A single histidine, set near the end of a helix, lies at the hub of the surface we are about to explore. It belongs to our target, a GlcG/HbpS family heme-binding protein from Neisseria, and its partner is an 80-residue minibinder.

Here is the target: MEKIKHSAHINLTTAHKLIQFGMEYAGHKHLHLAIAIVDAGGHLLAFARMDEAALIAIDTAINKAKTAVYLKAPSAQLANFSSQTALSVSATNKFTALQGGVPLLHQGRMVGAVGVSGADGESDNRTAEMIAAAFAG

And here is the starting binder: SPPKPKIVRLSDGYKAGVFAEADGKKTIAYIYAIATLDLLLSVAYDNATGEVTYRRIGEDPVPEDIRREAVDAIRAWRAQ

The predicted pose of the binder on its target:
Amino acid sequence: MEKIKHSAHINLTTAHKLIQFGMEYAGHKHLHLAIAIVDAGGHLLAFARMDEAALIAIDTAINKAKTAVYLKAPSAQLANFSSQTALSVSATNKFTALQGGVPLLHQGRMVGAVGVSGADGESDNRTAEMIAAAFAG
Amino acid sequence: SPPKPKIVRLSDGYKAGVFAEADGKKTIAYIYAIATLDLLLSVAYDNATGEVTYRRIGEDPVPEDIRREAVDAIRAWRAQ
């Protein structure tokens, strides 16, 4: 019986390429975004904020990515709890029920997550989904 | 309204991300190498005229047949 758990994590080089992909997409959509990549433990690995993105997008993008790792699912799924429970968890643990956090899967296994913020929720989420889809190959 | 953005598999280890520009005037395919995730070429399809233009992003060239596949993917995506 093995006593340890093995895990794999997205590396920095790949995270930078995913951010580049996201920023190119955002440019064509006229979006001004912050994009965060966290590893499979939910720790920030890479981050970029486009020059015109609002400062509130910084922590929001990071929290969306962390939430996706913690849930092993899109950050929007946190809303499956009651709204009061979701607000309480968000306030104390820096989680969020907002759209825009998506797991990064390699061969079906979560190796990190991306979080996107700076526009409307649907645009944030679609950008995150495109990044995750590009990664999943 | 346009179809949702998607990733399309191309031949020879390439993929493309296909989506509409914000103003709806062009459809974009970003061609990248699967193995490295290097973003190589942007393909822009003018929705009114069908004219295609290219913008080099990465250093490695994208073969003409792969570029043609990306244009075909744009056309298929637009027809949904």

That histidine is target His28, and the binder gathers strands and a loop around it. The same target helix presents charged Lys17, Glu24 and Lys29, along with aromatic Phe21 and Tyr25. A second helix contributes Arg126, Met130 and Ala134.

Every structure and outcome you will meet is computed, and none has been confirmed by experiment. Each candidate is built from the best design so far, the working design, and compared with it. Substitutions are always in the binder.

## Candidate 1

We begin with p.Lys6Tyr/p.Ile57Ser. Binder Lys6 grazes target Met130, and Ile57 grazes target Gln20. This sequence is predicted to bind more loosely, so we keep the starting design. Tyr6 still only brushes Met130, Ser57 makes no lasting contact, and binder Tyr30 loses a hydrogen bond to the target's Glu24 backbone. These small shifts leave the cause unclear.

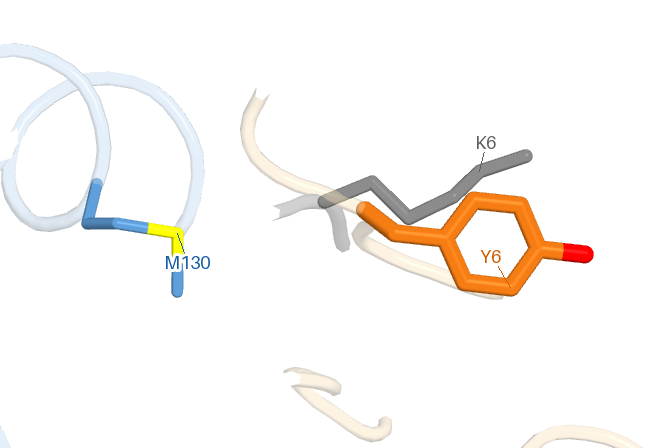
Here is p.Lys6Tyr beside target Met130, with the old side chain gray, the new one orange and the target blue. Only one of the repeated predictions is pictured each time, with dashes for its possible hydrogen bonds; a bond that most other predictions lack is treated as absent in the text.

## Candidate 2

Next comes p.Pro5Ile/p.Phe19Leu/p.Glu21Lys. Binder Pro5 rests on target Tyr25, Arg126 and Met130; Phe19 lies against target Tyr25 and His28; Glu21 hydrogen-bonds to that histidine. The predicted call is far worse. No reliable binding arrangement emerges, perhaps because several neighboring supports change at once.

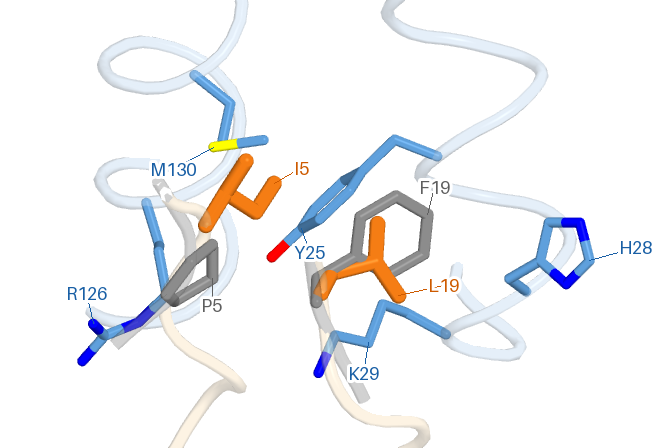
Here p.Phe19Leu and p.Pro5Ile are overlaid on the earlier pose, near target Tyr25, His28, Lys29, Arg126 and Met130.

## Candidate 3

Now take p.Arg9Lys/p.Glu21Leu/p.Asp38Tyr. Binder Arg9 skims target Gly137, Glu21 bonds to target His28, and Asp38 forms a salt bridge with target Lys17. This binder is predicted to underperform the working design by a wide margin. Again its placement is uncertain. Removing two interacting acids is a plausible cause, though we cannot apportion the loss.

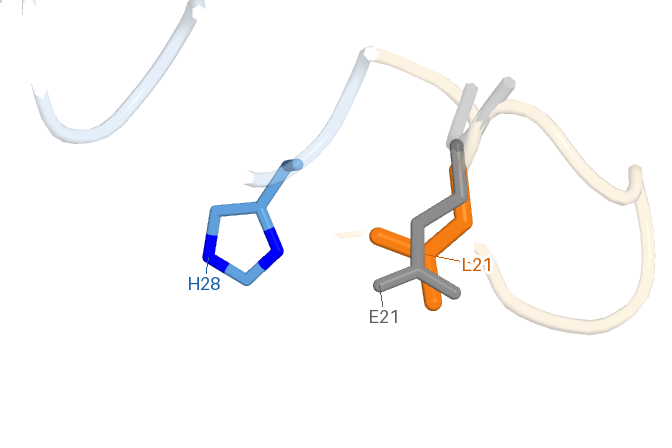
We see p.Glu21Leu with target His28.

## Candidate 4

With p.Ala76Glu we visit the binder's helix, where the alanine has no stable target contact. The expected affinity is about the same, and the working design stays. The glutamate is also out of contact, presumably leaving its charge to the solvent.

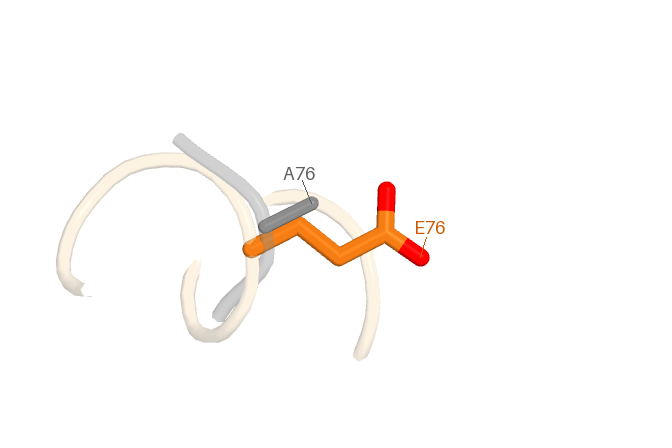
This is p.Ala76Glu, with no target residue near enough to draw.

## Candidate 5

Here is p.Phe19Leu alone, replacing the ring that lies on target Tyr25 and His28. The sequence is predicted to bind more loosely. The binder shifts, Leu19 settles against target Arg126 and Met130, and binder Ala20 loses its backbone hydrogen bond to target Lys29. A broad, flat ring probably holds this strand in place better than a branched side chain does.

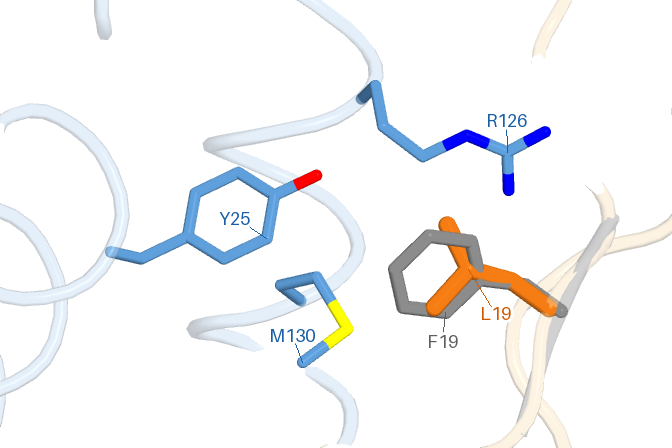
We see p.Phe19Leu near target Tyr25, Arg126 and Met130, with the old binder overlaid on the new pose.

## Candidate 6

Consider p.Pro5Asp/p.Glu21Asp/p.Leu37Ile. Binder Pro5 sits on target Tyr25, Arg126 and Met130, Glu21 bonds to target His28, and Leu37 leans on target Lys17. The predicted call is better, and this becomes the working design.

Asp5 retains the proline's packing while adding a hydrogen bond to Tyr25 and a salt bridge to Lys29. Ile37 extends its contacts to target Leu18 and Phe135. Asp21 only grazes His28, so that hydrogen bond appears dispensable here. Charge pairing and extra hydrophobic packing could both contribute.

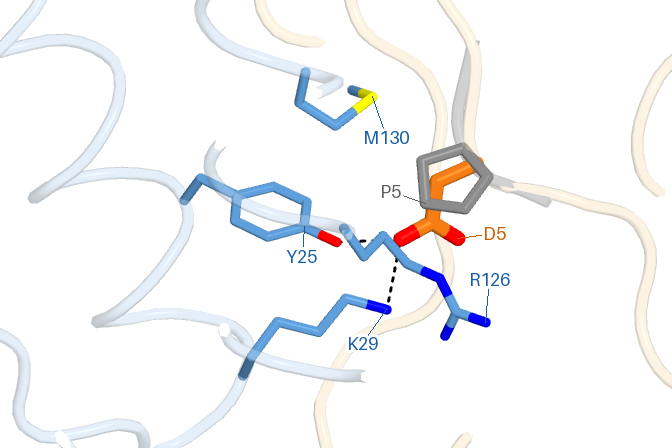
Here is p.Pro5Asp among target Tyr25, Lys29, Arg126 and Met130.

## Candidate 7

The substitution p.Lys4Ala trims a binder loop residue with no persistent target contact. The result is predicted to match the working design, which we retain. Alanine makes no contact either, suggesting that the lysine contributes little.

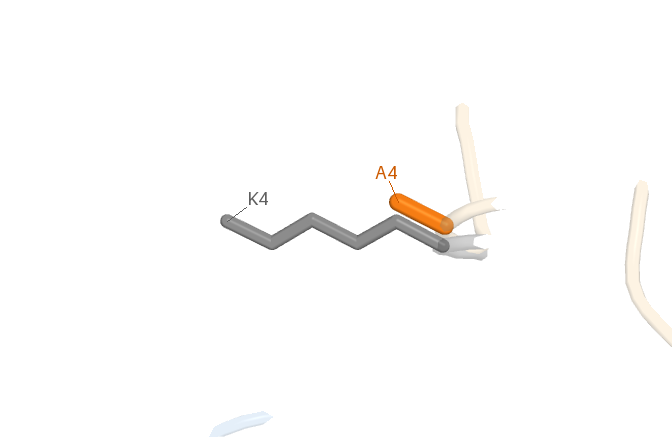
This is p.Lys4Ala, with no target residue within drawing range.

## Candidate 8

Now we have p.Lys6Val/p.Gly13Thr. Binder Lys6 brushes target Met130, while Gly13 stays clear of the interface. Carrying both, the binder is predicted to be stronger, and both go forward. Yet Val6 merely brushes Met130 and Thr13 remains out of contact, so the contacts offer no explanation. Valine's preference for strands might help the fold, but that is conjecture.

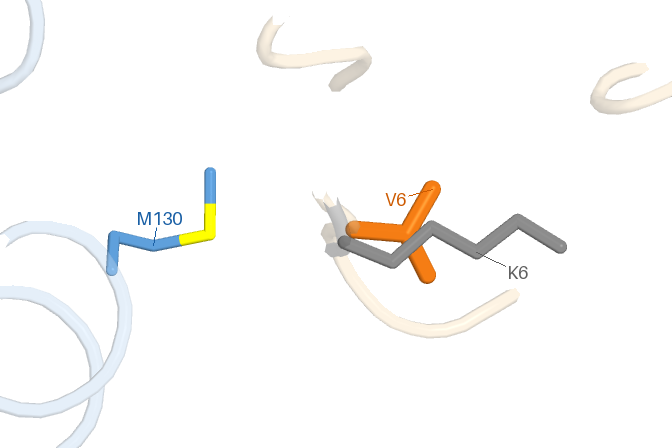
We see p.Lys6Val beside target Met130.

## Candidate 9

Next is p.Asp5Ser/p.Ala22Ile. Binder Asp5 bonds to target Tyr25 and pairs with Lys29. Binder Ala22 makes a backbone hydrogen bond with target His28 and touches Lys29 and His30. This sequence is predicted to bind far more loosely. Ser5 keeps the Tyr25 bond but lacks the salt bridge, while Ile22 reproduces alanine's contacts. The missing charge is the natural suspect, although a bulkier loop residue could also cost something.

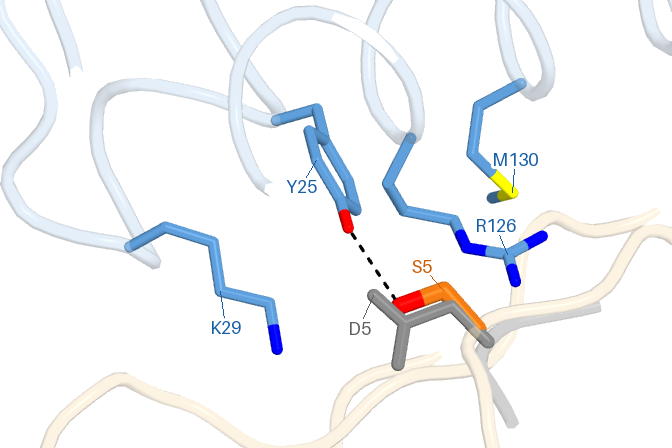
Here is p.Asp5Ser with target Tyr25, Lys29, Arg126 and Met130.

## Candidate 10

In p.Lys4Arg/p.Phe19Asp/p.Arg55Leu, the outgoing Lys4 skims target Arg126, Phe19 covers target Tyr25, His28 and Lys29, and Arg55 pairs with target Glu24. The predicted call is worse.

Arg4 still only skims, and Leu55 gives up the salt bridge. Asp19 bonds to target Tyr25 and pairs with Lys29 and Arg126, but binder Asp5 loses its hold on Tyr25 and Lys29. The two acids seem to compete, so the new bonds largely replace old ones while the ring is lost.

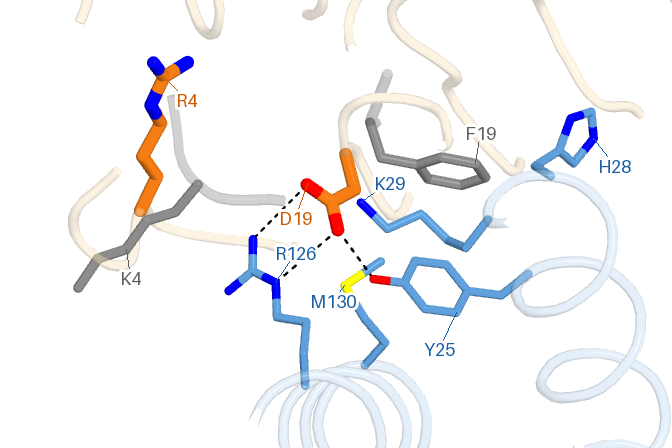
We see p.Phe19Asp and p.Lys4Arg near target Tyr25, His28, Lys29, Arg126 and Met130.

## Candidate 11

The substitution p.Ala20Asp alters a binder strand residue whose backbone bonds to target Lys29. It is predicted to match the working design and is not adopted. Asp20 keeps that bond and adds a salt bridge to the same lysine. With binder Asp5 already serving Lys29, another acid may have little to offer.

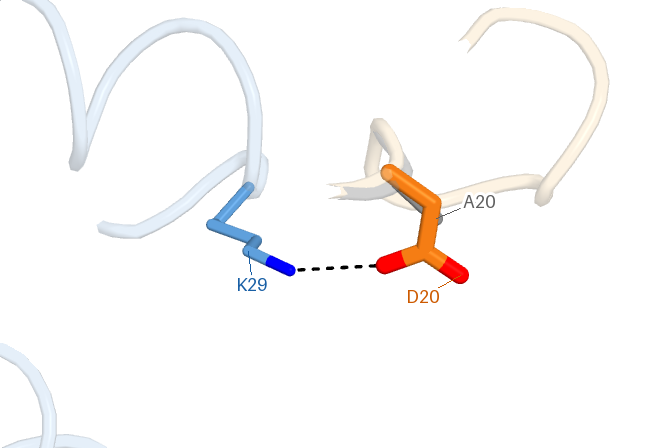
Here is p.Ala20Asp beside target Lys29.

## Candidate 12

Take p.Lys4Arg/p.Lys15Phe, where binder Lys4 lightly touches target Arg126 and Lys15 rests on target Gly137. With these, the binder is expected to be weaker. Arg4 pairs with target Glu129 but approaches the like-charged Arg126. Phe15 moves onto target Ala134, which binder Tyr32 stops packing against, and binder Ile37 loses target Phe135. Repulsion or displaced packing could be responsible.

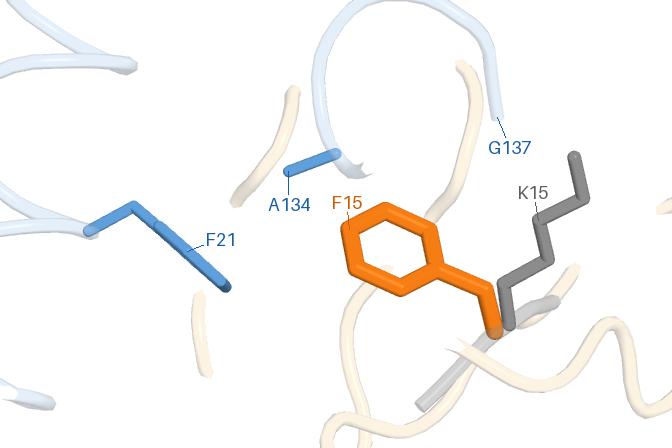
We see p.Lys15Phe with target Phe21, Ala134 and Gly137.

## Candidate 13

Now comes p.Asp21Gln/p.Thr36Trp/p.Arg55His. Binder Asp21 grazes target His28, the Thr36 backbone bonds to target Lys17, and Arg55 pairs with target Glu24. The sequence is predicted to bind more loosely. Gln21 changes little, but His55 loses contact, Trp36 only skims Lys17, and binder Ile37 and Asp38 stop packing on that lysine. A disturbed loop and a missing salt bridge may share the blame.

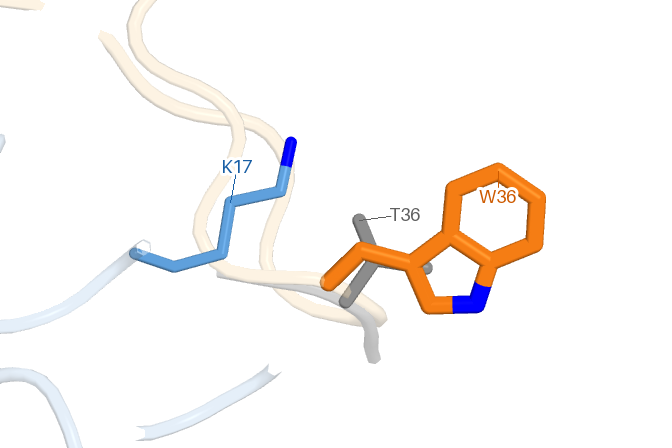
Here is p.Thr36Trp beside target Lys17.

## Candidate 14

Next we try p.Ile7Phe/p.Tyr32Arg. Binder Ile7 touches target Ala133, and Tyr32 lies on target Phe21 and Ala134. The predicted call is no real difference, so neither is kept. Phe7 spreads across target Phe21, Met130, Ala133 and Ala134, while Arg32 retains only Ala134. One ring may be compensating for the other.

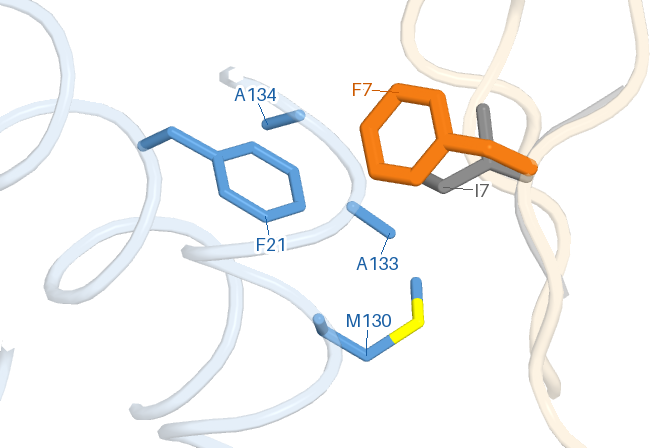
We see p.Ile7Phe among target Phe21, Met130, Ala133 and Ala134.

## Candidate 15

The substitution p.Tyr30Leu replaces a binder strand residue that packs against and hydrogen-bonds to target Glu24 and His28. This binder is predicted to outbind the working design, and takes its place.

Leu30 nestles against target Phe21, Glu24 and Tyr25. Binder Ser42 now bonds to His28, and binder Ile57 packs on Glu24. Notice that a lone substitution gives up hydrogen bonds and still comes out ahead. A compact hydrophobic side chain probably fits between the target's rings better, letting neighboring binder residues close in.

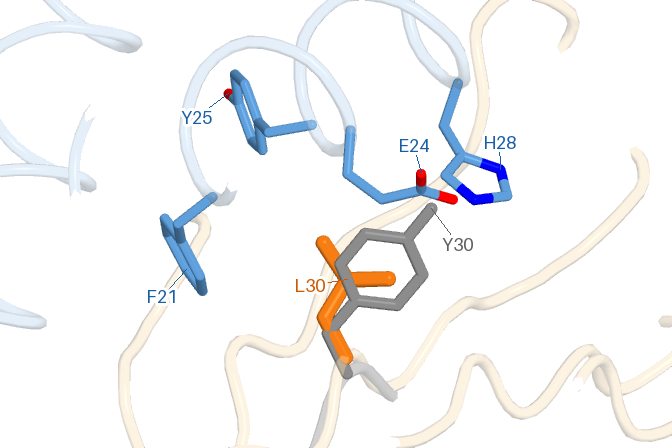
Here is p.Tyr30Leu with target Phe21, Glu24, Tyr25 and His28.

## Candidate 16

Consider p.Asp5Tyr/p.Asp21Ser/p.Leu30Tyr. Binder Asp5 engages target Tyr25, Lys29, Arg126 and Met130; Asp21 brushes target His28; Leu30 contacts target Phe21, Glu24 and Tyr25. Carrying these, the binder is expected to be much weaker.

Tyr5 keeps only Met130, Ser21 still brushes His28, and Tyr30 makes hydrogen bonds again but leaves Phe21. Reversing the leucine substitution likely costs something, and losing the acid probably adds to it.

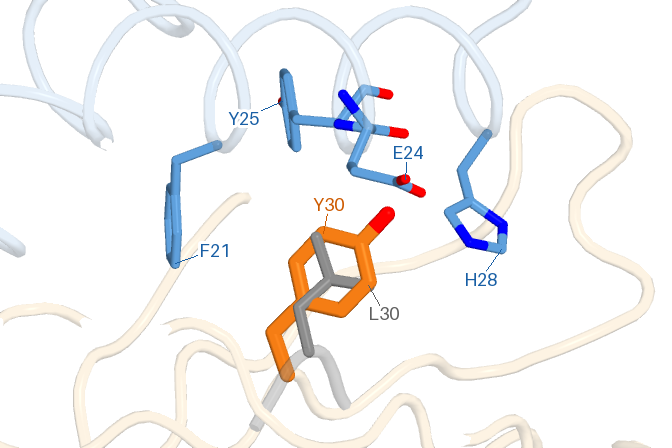
We see p.Leu30Tyr against target Phe21, Glu24, Tyr25 and His28.

## Candidate 17

With p.Ala22Gly we shrink the binder residue that bonds to the target's His28 backbone and touches Lys29 and His30. The sequence is predicted to bind about as tightly, and alanine stays. Glycine preserves the backbone bond and loses the packing, while binder Asp23 picks up His30. The methyl group seems expendable.

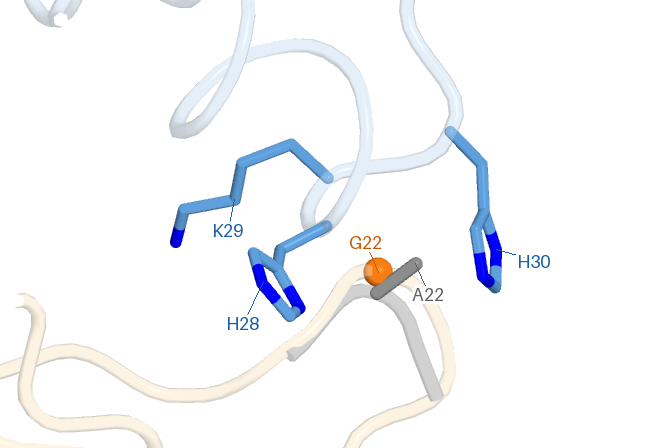
Here is p.Ala22Gly near target His28, Lys29 and His30.

## Candidate 18

Here we have p.Asp5Glu/p.Leu30Ile/p.Leu39Met. Binder Asp5 bonds to target Tyr25 and Lys29, Leu30 lies on target Phe21, Glu24 and Tyr25, and Leu39 touches target Phe21 and Glu24. The predicted call is about even, so the working design stands. Glu5 keeps both polar interactions, Ile30 loses Tyr25, and Met39 adds target Gln20. Preserving charge and hydrophobic character appears to be enough.

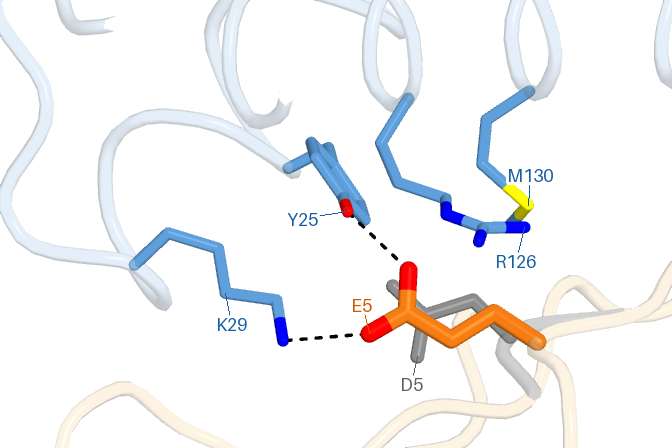
We see p.Asp5Glu with target Tyr25, Lys29, Arg126 and Met130.

## What the target wants

Our best design is candidate 15, carrying p.Pro5Asp/p.Lys6Val/p.Gly13Thr/p.Glu21Asp/p.Tyr30Leu/p.Leu37Ile. It is predicted to bind far better than the start, with a confidently modelled interface.

Its sequence is: SPPKDVIVRLSDTYKAGVFADADGKKTIALIYAIATIDLLLSVAYDNATGEVTYRRIGEDPVPEDIRREAVDAIRAWRAQ

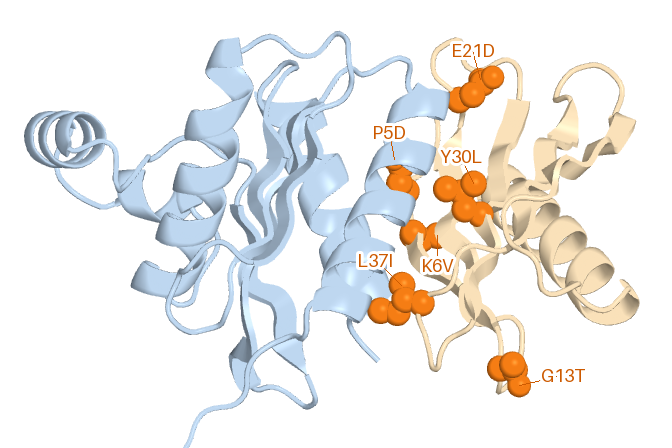
The whole final complex shows the target in pale blue, the binder in pale orange, and the side chains changed from the start as orange spheres.

The predictions favor a hydrophobic center edged with complementary charges. The clearest lessons come from single substitutions: keep phenylalanine at binder position 19, against target Tyr25 and His28, and choose leucine over tyrosine at position 30, against target Phe21 and Tyr25. Binder Ile7, Ile28, Tyr32, Ile37 and Leu39 extend that packing.

Around the edge, they favor aspartate or glutamate at binder position 5 for target Lys29 and Tyr25, Asp38 for target Lys17, and Arg55 for target Glu24. This evidence is less direct, since those positions always change in company. Binder positions 20 and 22 hydrogen-bond through their backbones and allow some side-chain variation, while Ser42 supplies a hydroxyl to target His28. Binder Val6 and Thr13 are favored as a pair, for reasons the contacts leave open.

The predictions argue against removing those charge pairs or the ring at binder position 19. They also suggest caution with bulky side chains at binder positions 15 and 36, and with positive charge close to target Arg126. An extra acid aimed at target Lys29, once that lysine has a partner, brings no predicted gain.